Engineer: The target is bacterial inosine-5'-monophosphate dehydrogenase.

Target sequence: MKQRVPVSQIMSKELITLNPKQSLYEAEKLFKKNNIRHIPVVENLKLLGMLSYSDLLKISYADVDDSDEAEDTSVSTVMYDMFSIPQIMTKAPLTVNTETTIKEVVEILAQQSFHSIPVVDHDEIKGIVTTTDILNYLLEQY

Starting minibinder sequence: DPNEDAGLSLEETMEVEEYLKGELMQLSTDHYPLRNELRGLRAAYAATGDERIGRAIQALLAIHAIYKPVFDRLLARYHRAVARRKAAAQ

Analyst: All structures and binding outcomes here are computed predictions, with nothing measured.

Engineer: The first mutant is M25F+H31N in the binder's first helix, plus Y67E in its second. What happens?

Analyst: It is predicted to be advantageous and becomes the running best. Phe25 lies against target Ile59 and Phe83, as methionine did, offering those hydrophobic residues a flat ring. Binder His31 only grazed target Tyr61, whereas Asn31 rests against it and hydrogen-bonds to the backbone of target Ala62. Glu67 hardly reaches the target. Binder Ser28 also gains hydrogen bonds to the backbone of target Ser60 and Tyr61. A closer fit to this loop may explain the gain, but no single swap can take the credit.

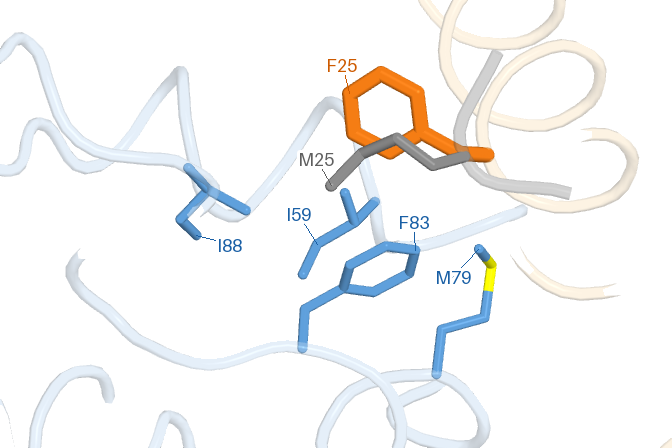
M25F is shown with target Ile59, Met79, Phe83 and Ile88, with the old side chain gray, the new one orange and target residues blue. Throughout, dashed lines are the polar contacts of just the one model drawn; a bond that most other predictions lack is treated as absent in the text.

Engineer: What about E11P in the first helix with F71Y in the second?

Analyst: The pair is predicted to be tolerated, with no real gain, so it is not kept. Binder position 11 makes no lasting contact either way. Phe71 touched target Tyr61 and Met79, while the more polar Tyr71 keeps only Tyr61.

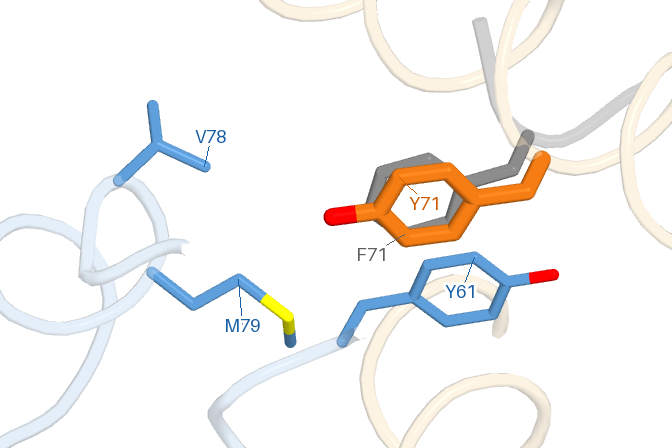
F71Y is shown with target Tyr61, Val78 and Met79.

Engineer: And L61A+H64D, both in the second helix?

Analyst: Computed binding stays about level, and the running best stands. Binder Leu61 only brushed target Val64 and Asp65, and alanine falls short of them. His64 lay against target Tyr61, Asp63 and Val64, hydrogen-bonding to Asp63 and the Val64 backbone. Asp64 instead hydrogen-bonds to Tyr61. Binder Ser28 and Asn31 lose bonds to the target backbone while Arg35 and Lys68 form new ones, so the changes may offset each other.

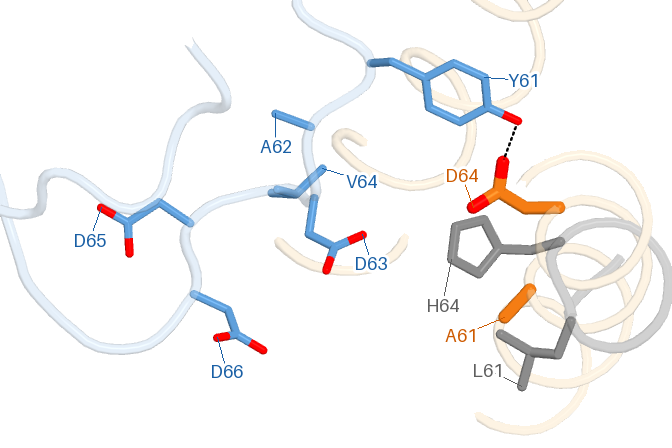
H64D and L61A are shown with the target loop from Tyr61 to Asp66.

Engineer: How does K21I+R42H, in the first helix, fare?

Analyst: It is predicted to be severely damaging, and no reliable bound structure emerges. In the running best, Lys21 lies along target Met82 and Phe83 and hydrogen-bonds to the Met82 backbone. Isoleucine has neither that reach nor a side-chain donor, which could matter. Arg42 only skimmed target Asp66 and Ser67, but its replacement may contribute too.

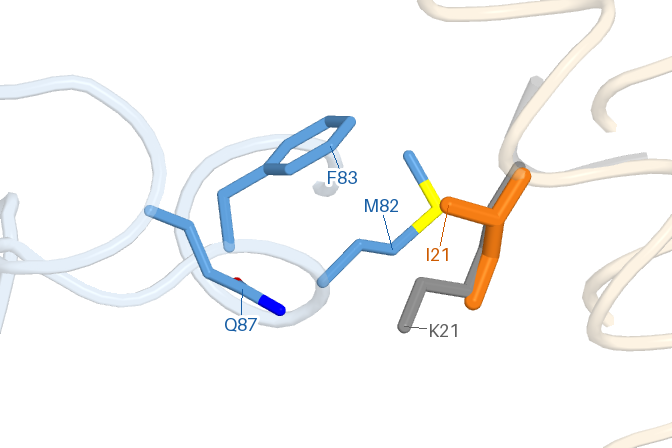
K21I is shown with target Met82, Phe83 and Gln87.

Engineer: Next is H64L+K68L+L75F, all in the second helix.

Analyst: Computed binding falls sharply, and the binder's placement becomes uncertain. Leucine cannot reproduce the hydrogen bonds of His64, and K68L removes a positive charge beside target Asp63. Leu75, which touched target Val78, also becomes bulkier. Putting hydrophobic side chains against an acidic loop is a plausible cause, though the swaps cannot be separated.

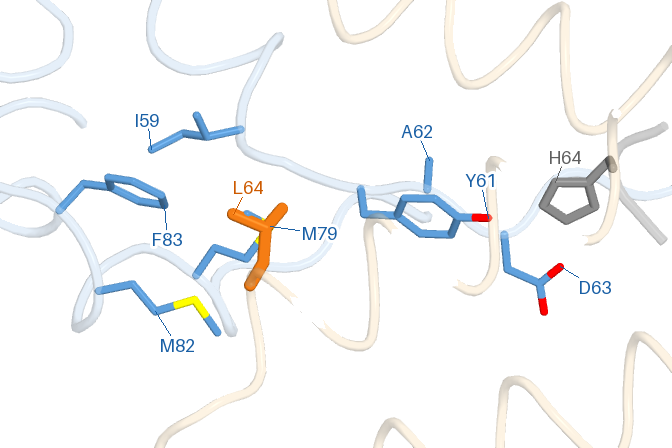
H64L is shown with target residues including Tyr61, Ala62 and Asp63, with the mutant laid onto the earlier design's pose.

Engineer: What does L38W in the first helix do alongside K68E+F71K in the second?

Analyst: The combination is predicted to be very harmful, leaving no dependable complex to inspect. Binder Leu38 sat against target Val64, where tryptophan may be too large. Glu68 would bring a negative charge near target Asp63, and Lys71 replaces the ring that met target Tyr61 and Met79. Any of these could be responsible.

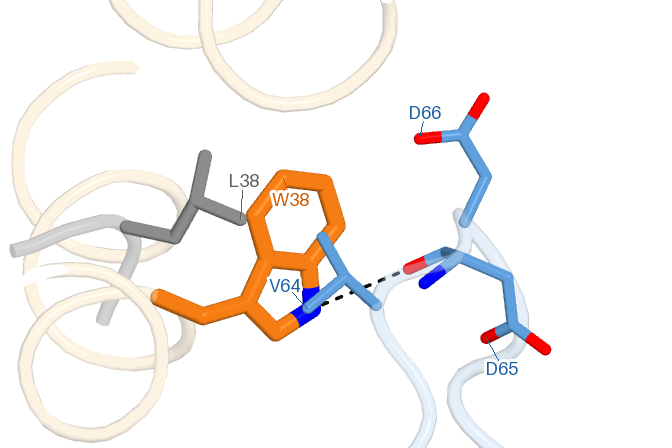
L38W is shown with target Val64, Asp65 and Asp66.

Engineer: And K21F+F25V+H64M, spanning both helices?

Analyst: Computed binding drops steeply, with no trustworthy docking arrangement. The swaps remove the side chains through which binder Lys21 and His64 hydrogen-bonded to the target. Valine at 25 also offers much less surface to target Ile59 and Phe83. My inference is that the added hydrophobicity at 21 and 64 cannot make up for those losses.

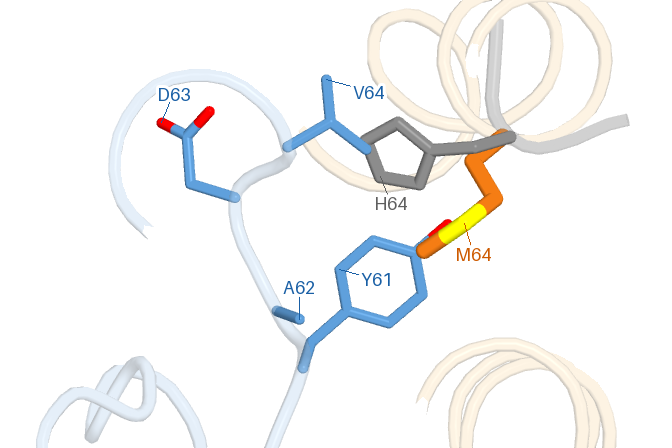
H64M is shown with target Tyr61, Ala62, Asp63 and Val64.

Engineer: What about R35M+L61F, one swap in each helix?

Analyst: This mutant is predicted to be harmless but no better, so it is set aside. Arg35 hydrogen-bonded to the backbone of target Leu57 and Ser60. Methionine loses those bonds but still lies against target Ala62 and Val64. Phe61 makes fuller contact than leucine did, meeting target Val64, Asp65 and Asp66. That may compensate, or the arginine's bonds may simply be dispensable.

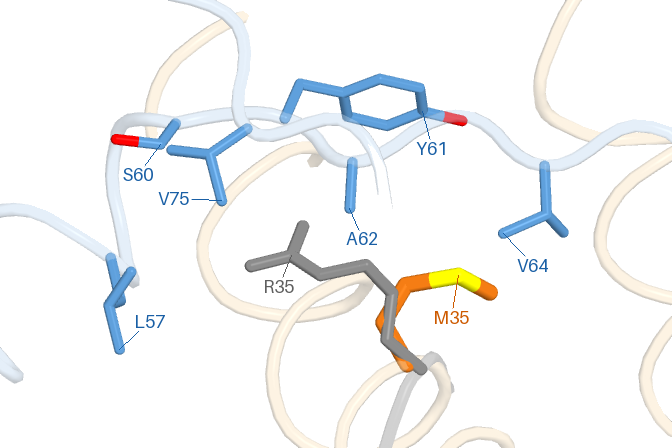
R35M is shown with target residues including Leu57, Ser60, Ala62 and Val64.

Engineer: How about N31F+Y32M in the first helix with H64I in the second?

Analyst: It is predicted to be damaging, though not drastically. Phe31 touches target Ala62 but gives up the backbone hydrogen bond and Tyr61 contact that asparagine had. Met32 preserves tyrosine's contacts with target Leu57 and Lys58. Ile64 keeps only target Val64, without histidine's hydrogen bonds, and binder Leu38 loses touch with Val64. Together these suggest a looser hold on the loop.

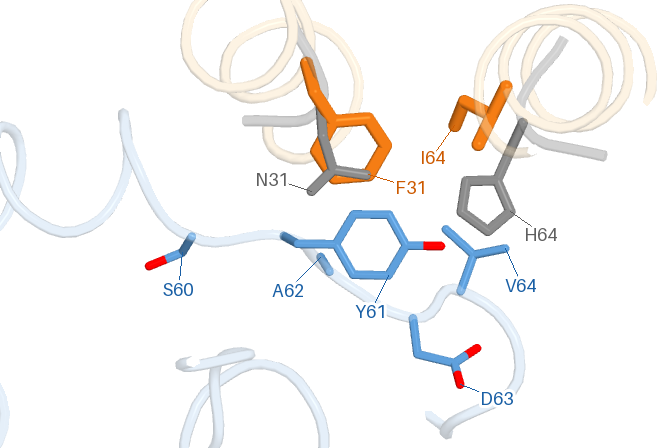
H64I and N31F are shown with the target loop from Ser60 to Val64.

Engineer: Next is S28D+L38M, both in the first helix.

Analyst: Computed binding goes far down, and the complex cannot be modelled with confidence. Ser28 nestled against target Ile59, Tyr61 and Met79, hydrogen-bonding to the backbone of Lys58, Ser60 and Tyr61. Aspartate is larger, charged and lacks the hydroxyl donor, so it probably fits that tight spot poorly. Replacing Leu38 beside target Val64 looks milder, but its effect is not isolated.

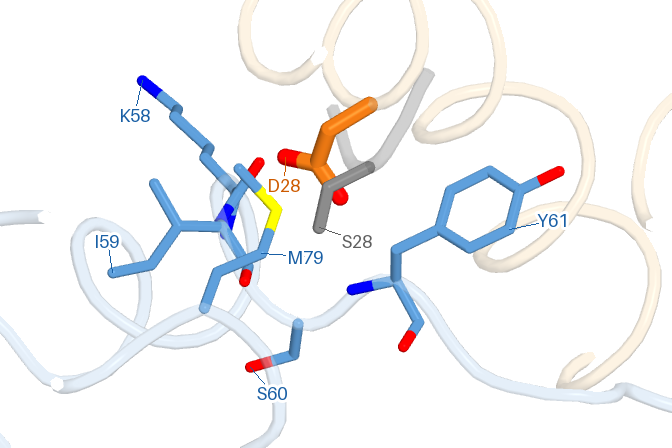
S28D is shown with target Lys58, Ile59, Ser60, Tyr61 and Met79.

Engineer: What comes of D1N at the binder's amino terminus, with A62R+E67F in the second helix?

Analyst: The set is predicted to be strongly harmful, and no convincing bound arrangement appears. Binder Asp1 and Ala62 had no persistent contact with the target, and Glu67 only grazed target Tyr61. The contacts don't explain this result.

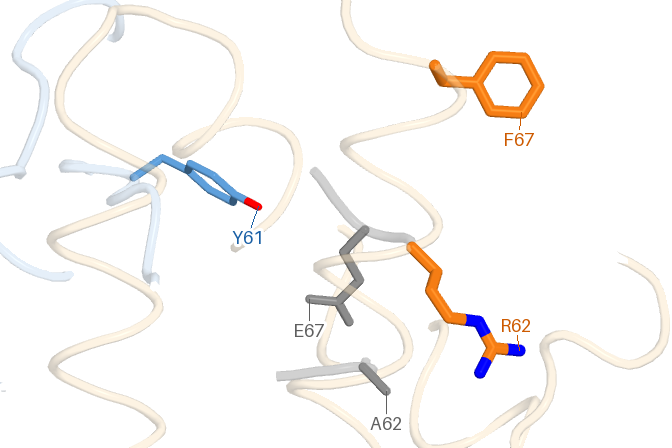
E67F and A62R are shown with target Tyr61, with the mutant laid onto the earlier design's pose.

Engineer: And N31Y+R39E in the first helix?

Analyst: They are predicted to be tolerated, without displacing the running best. Tyr31 stays against target Tyr61 but loses the hydrogen bond to the Ala62 backbone, so that bond seems not to be essential. Position 39 stays clear of the target with either charge. Binder Arg35 and His64 also shed some contact, at little apparent cost.

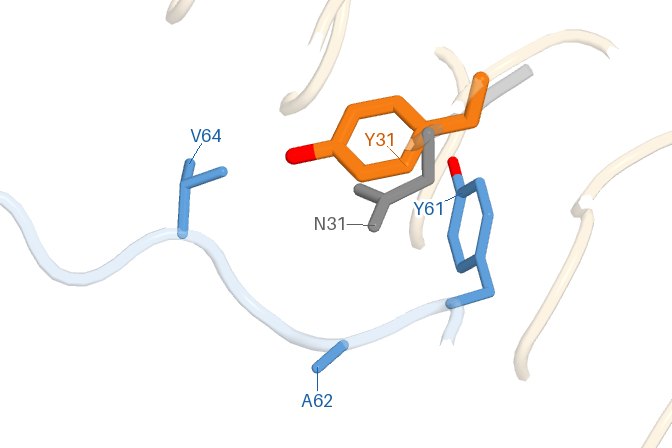
N31Y is shown with target Tyr61, Ala62 and Val64.

Engineer: What about S28W+L34V+R42N, also in the first helix?

Analyst: Computed binding declines heavily, and the binder finds no well-defined position. Binder Leu34 had only marginal contact with target Val64, as did Arg42 with target Asp66 and Ser67. That makes Trp28 the likeliest suspect, since it puts a large ring where serine tucked against the target backbone.

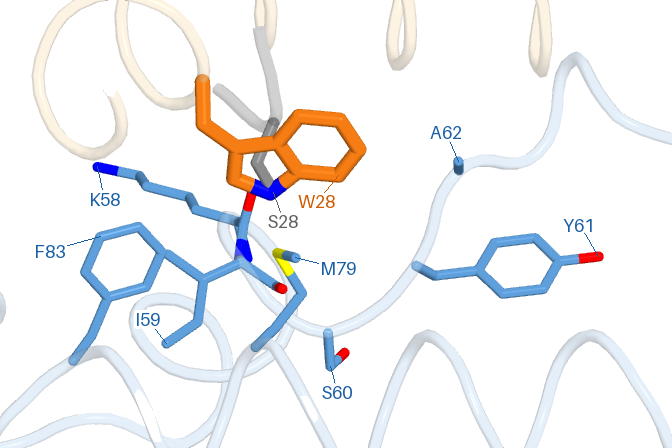
S28W is shown with target residues including Lys58, Ile59, Ser60, Tyr61 and Met79.

Engineer: Suppose S28W+L34V is combined with F71E in the second helix.

Analyst: That is predicted to be highly damaging, though there is a structure to read. Trp28 lies against target Met79, Met82 and Phe83, with none of serine's hydrogen bonds. Val34 and Glu71 make no stable contact, so the hold that Phe71 had on target Tyr61 and Met79 is gone. Binder Thr29 loses target Lys58 and Asn31 loses Tyr61, although Arg35 gains a bond to the Lys58 backbone. Bulk at 28 may be displacing the helix, but Glu71 could share the blame.

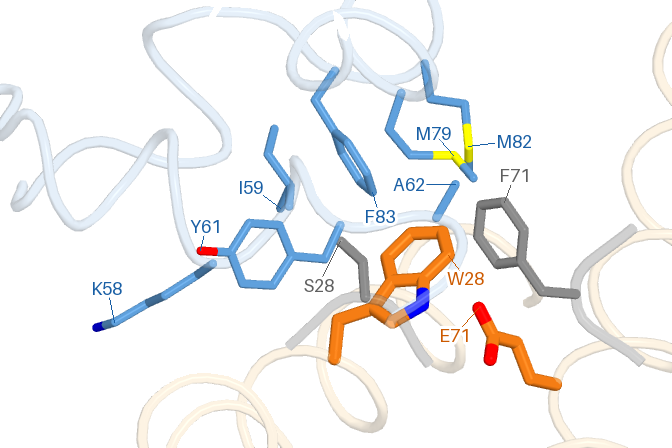
S28W and F71E are shown with target residues including Tyr61, Met79, Met82 and Phe83.

Engineer: How does F25Y+R35H+R39T, in the first helix, turn out?

Analyst: Computed binding is essentially unchanged, so the running best stays. Tyr25 retains target Ile59 and Phe83, suggesting that either ring serves. His35 keeps only target Ala62, dropping arginine's Val64 contact and backbone bonds, and Thr39 stays off the interface. Binder Leu61 settles against target Asp65 and Asp66, while His64 loses its snug fit against Asp63.

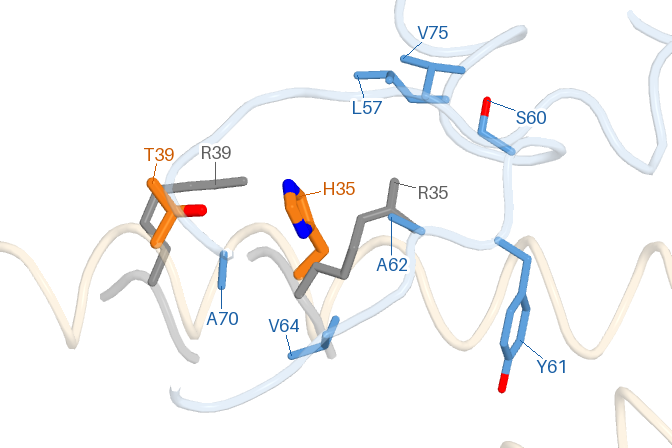
R35H and R39T are shown with target residues including Leu57, Ser60, Ala62 and Val64.

Engineer: And P33D in the first helix with F71Y in the second?

Analyst: This mutant is predicted to be greatly advantageous and becomes the running best. Neither residue at 33 has steady contact with the target, and Tyr71 again keeps target Tyr61 but not Met79. Binder Lys68 gains a salt bridge to target Asp63 and Leu61 meets Asp65 and Asp66, while Ser28 loses Tyr61 and Thr29 loses some contact with Lys58. Since F71Y brought no gain alongside E11P, removing the helix-distorting Pro33 may be what helps, but P33D is never tested alone.

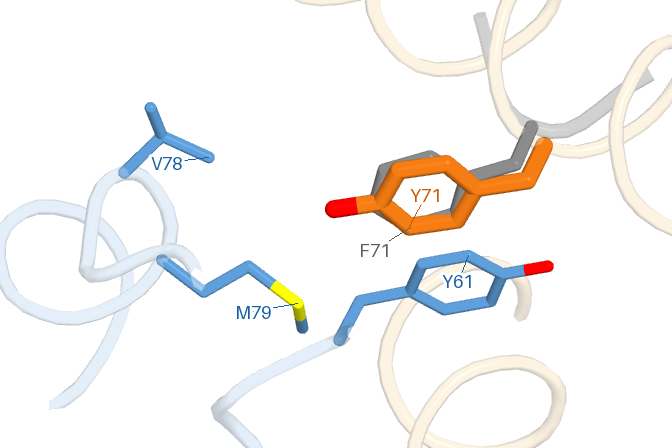
F71Y is shown with target Tyr61, Val78 and Met79.

Engineer: Which design is best overall?

Analyst: That one, carrying M25F+H31N+P33D+Y67E+F71Y. Its predicted binding is far better than the starting design's, and its interface is modelled with confidence.

Final sequence: DPNEDAGLSLEETMEVEEYLKGELFQLSTDNYDLRNELRGLRAAYAATGDERIGRAIQALLAIHAIEKPVYDRLLARYHRAVARRKAAAQ

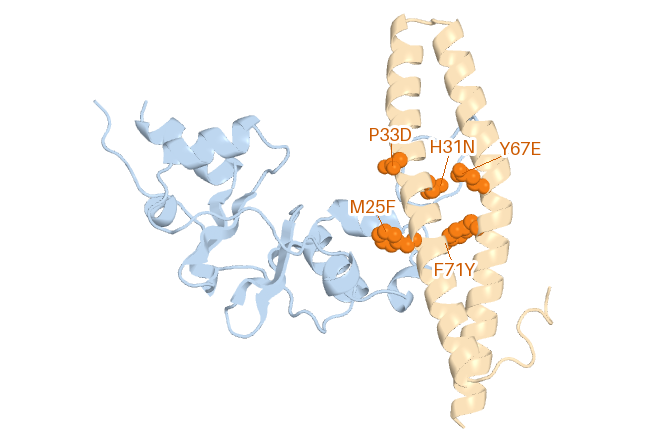
The whole final complex is shown with the target pale blue, the binder pale orange and side chains that differ from the start as orange spheres.

Engineer: So what does this target want from a binder?

Analyst: The predictions favor hydrophobic cover for its nonpolar residues and polar partners for its acidic loop, though every mutant combines swaps, so these preferences are inferred. On the binder, phenylalanine or tyrosine at 25 covers target Ile59 and Phe83, and a ring at 71 meets Tyr61. Binder Leu24 and Tyr78 rest against target Met82, Leu75 against Val78, Tyr32 against Leu57 and Lys58, and Leu38 against Val64.

Among the polar positions, they favor a small serine at 28 and a long lysine at 21, both bonding to target backbone. Along the loop, they favor a hydrogen-bonding residue such as histidine at 64 and lysine at 68 opposite target Asp63. Asparagine suits 31, although tyrosine is tolerated, and positions 35, 39 and 61 allow more variety. Just off the interface, the best design has aspartate rather than proline at 33.

The changes to avoid are those recurring in mutants with weaker predicted binding: bulk or charge at 28, hydrophobic replacements at 21 or 64, loss of the positive charge at 68, and a charged residue in place of the ring at 71.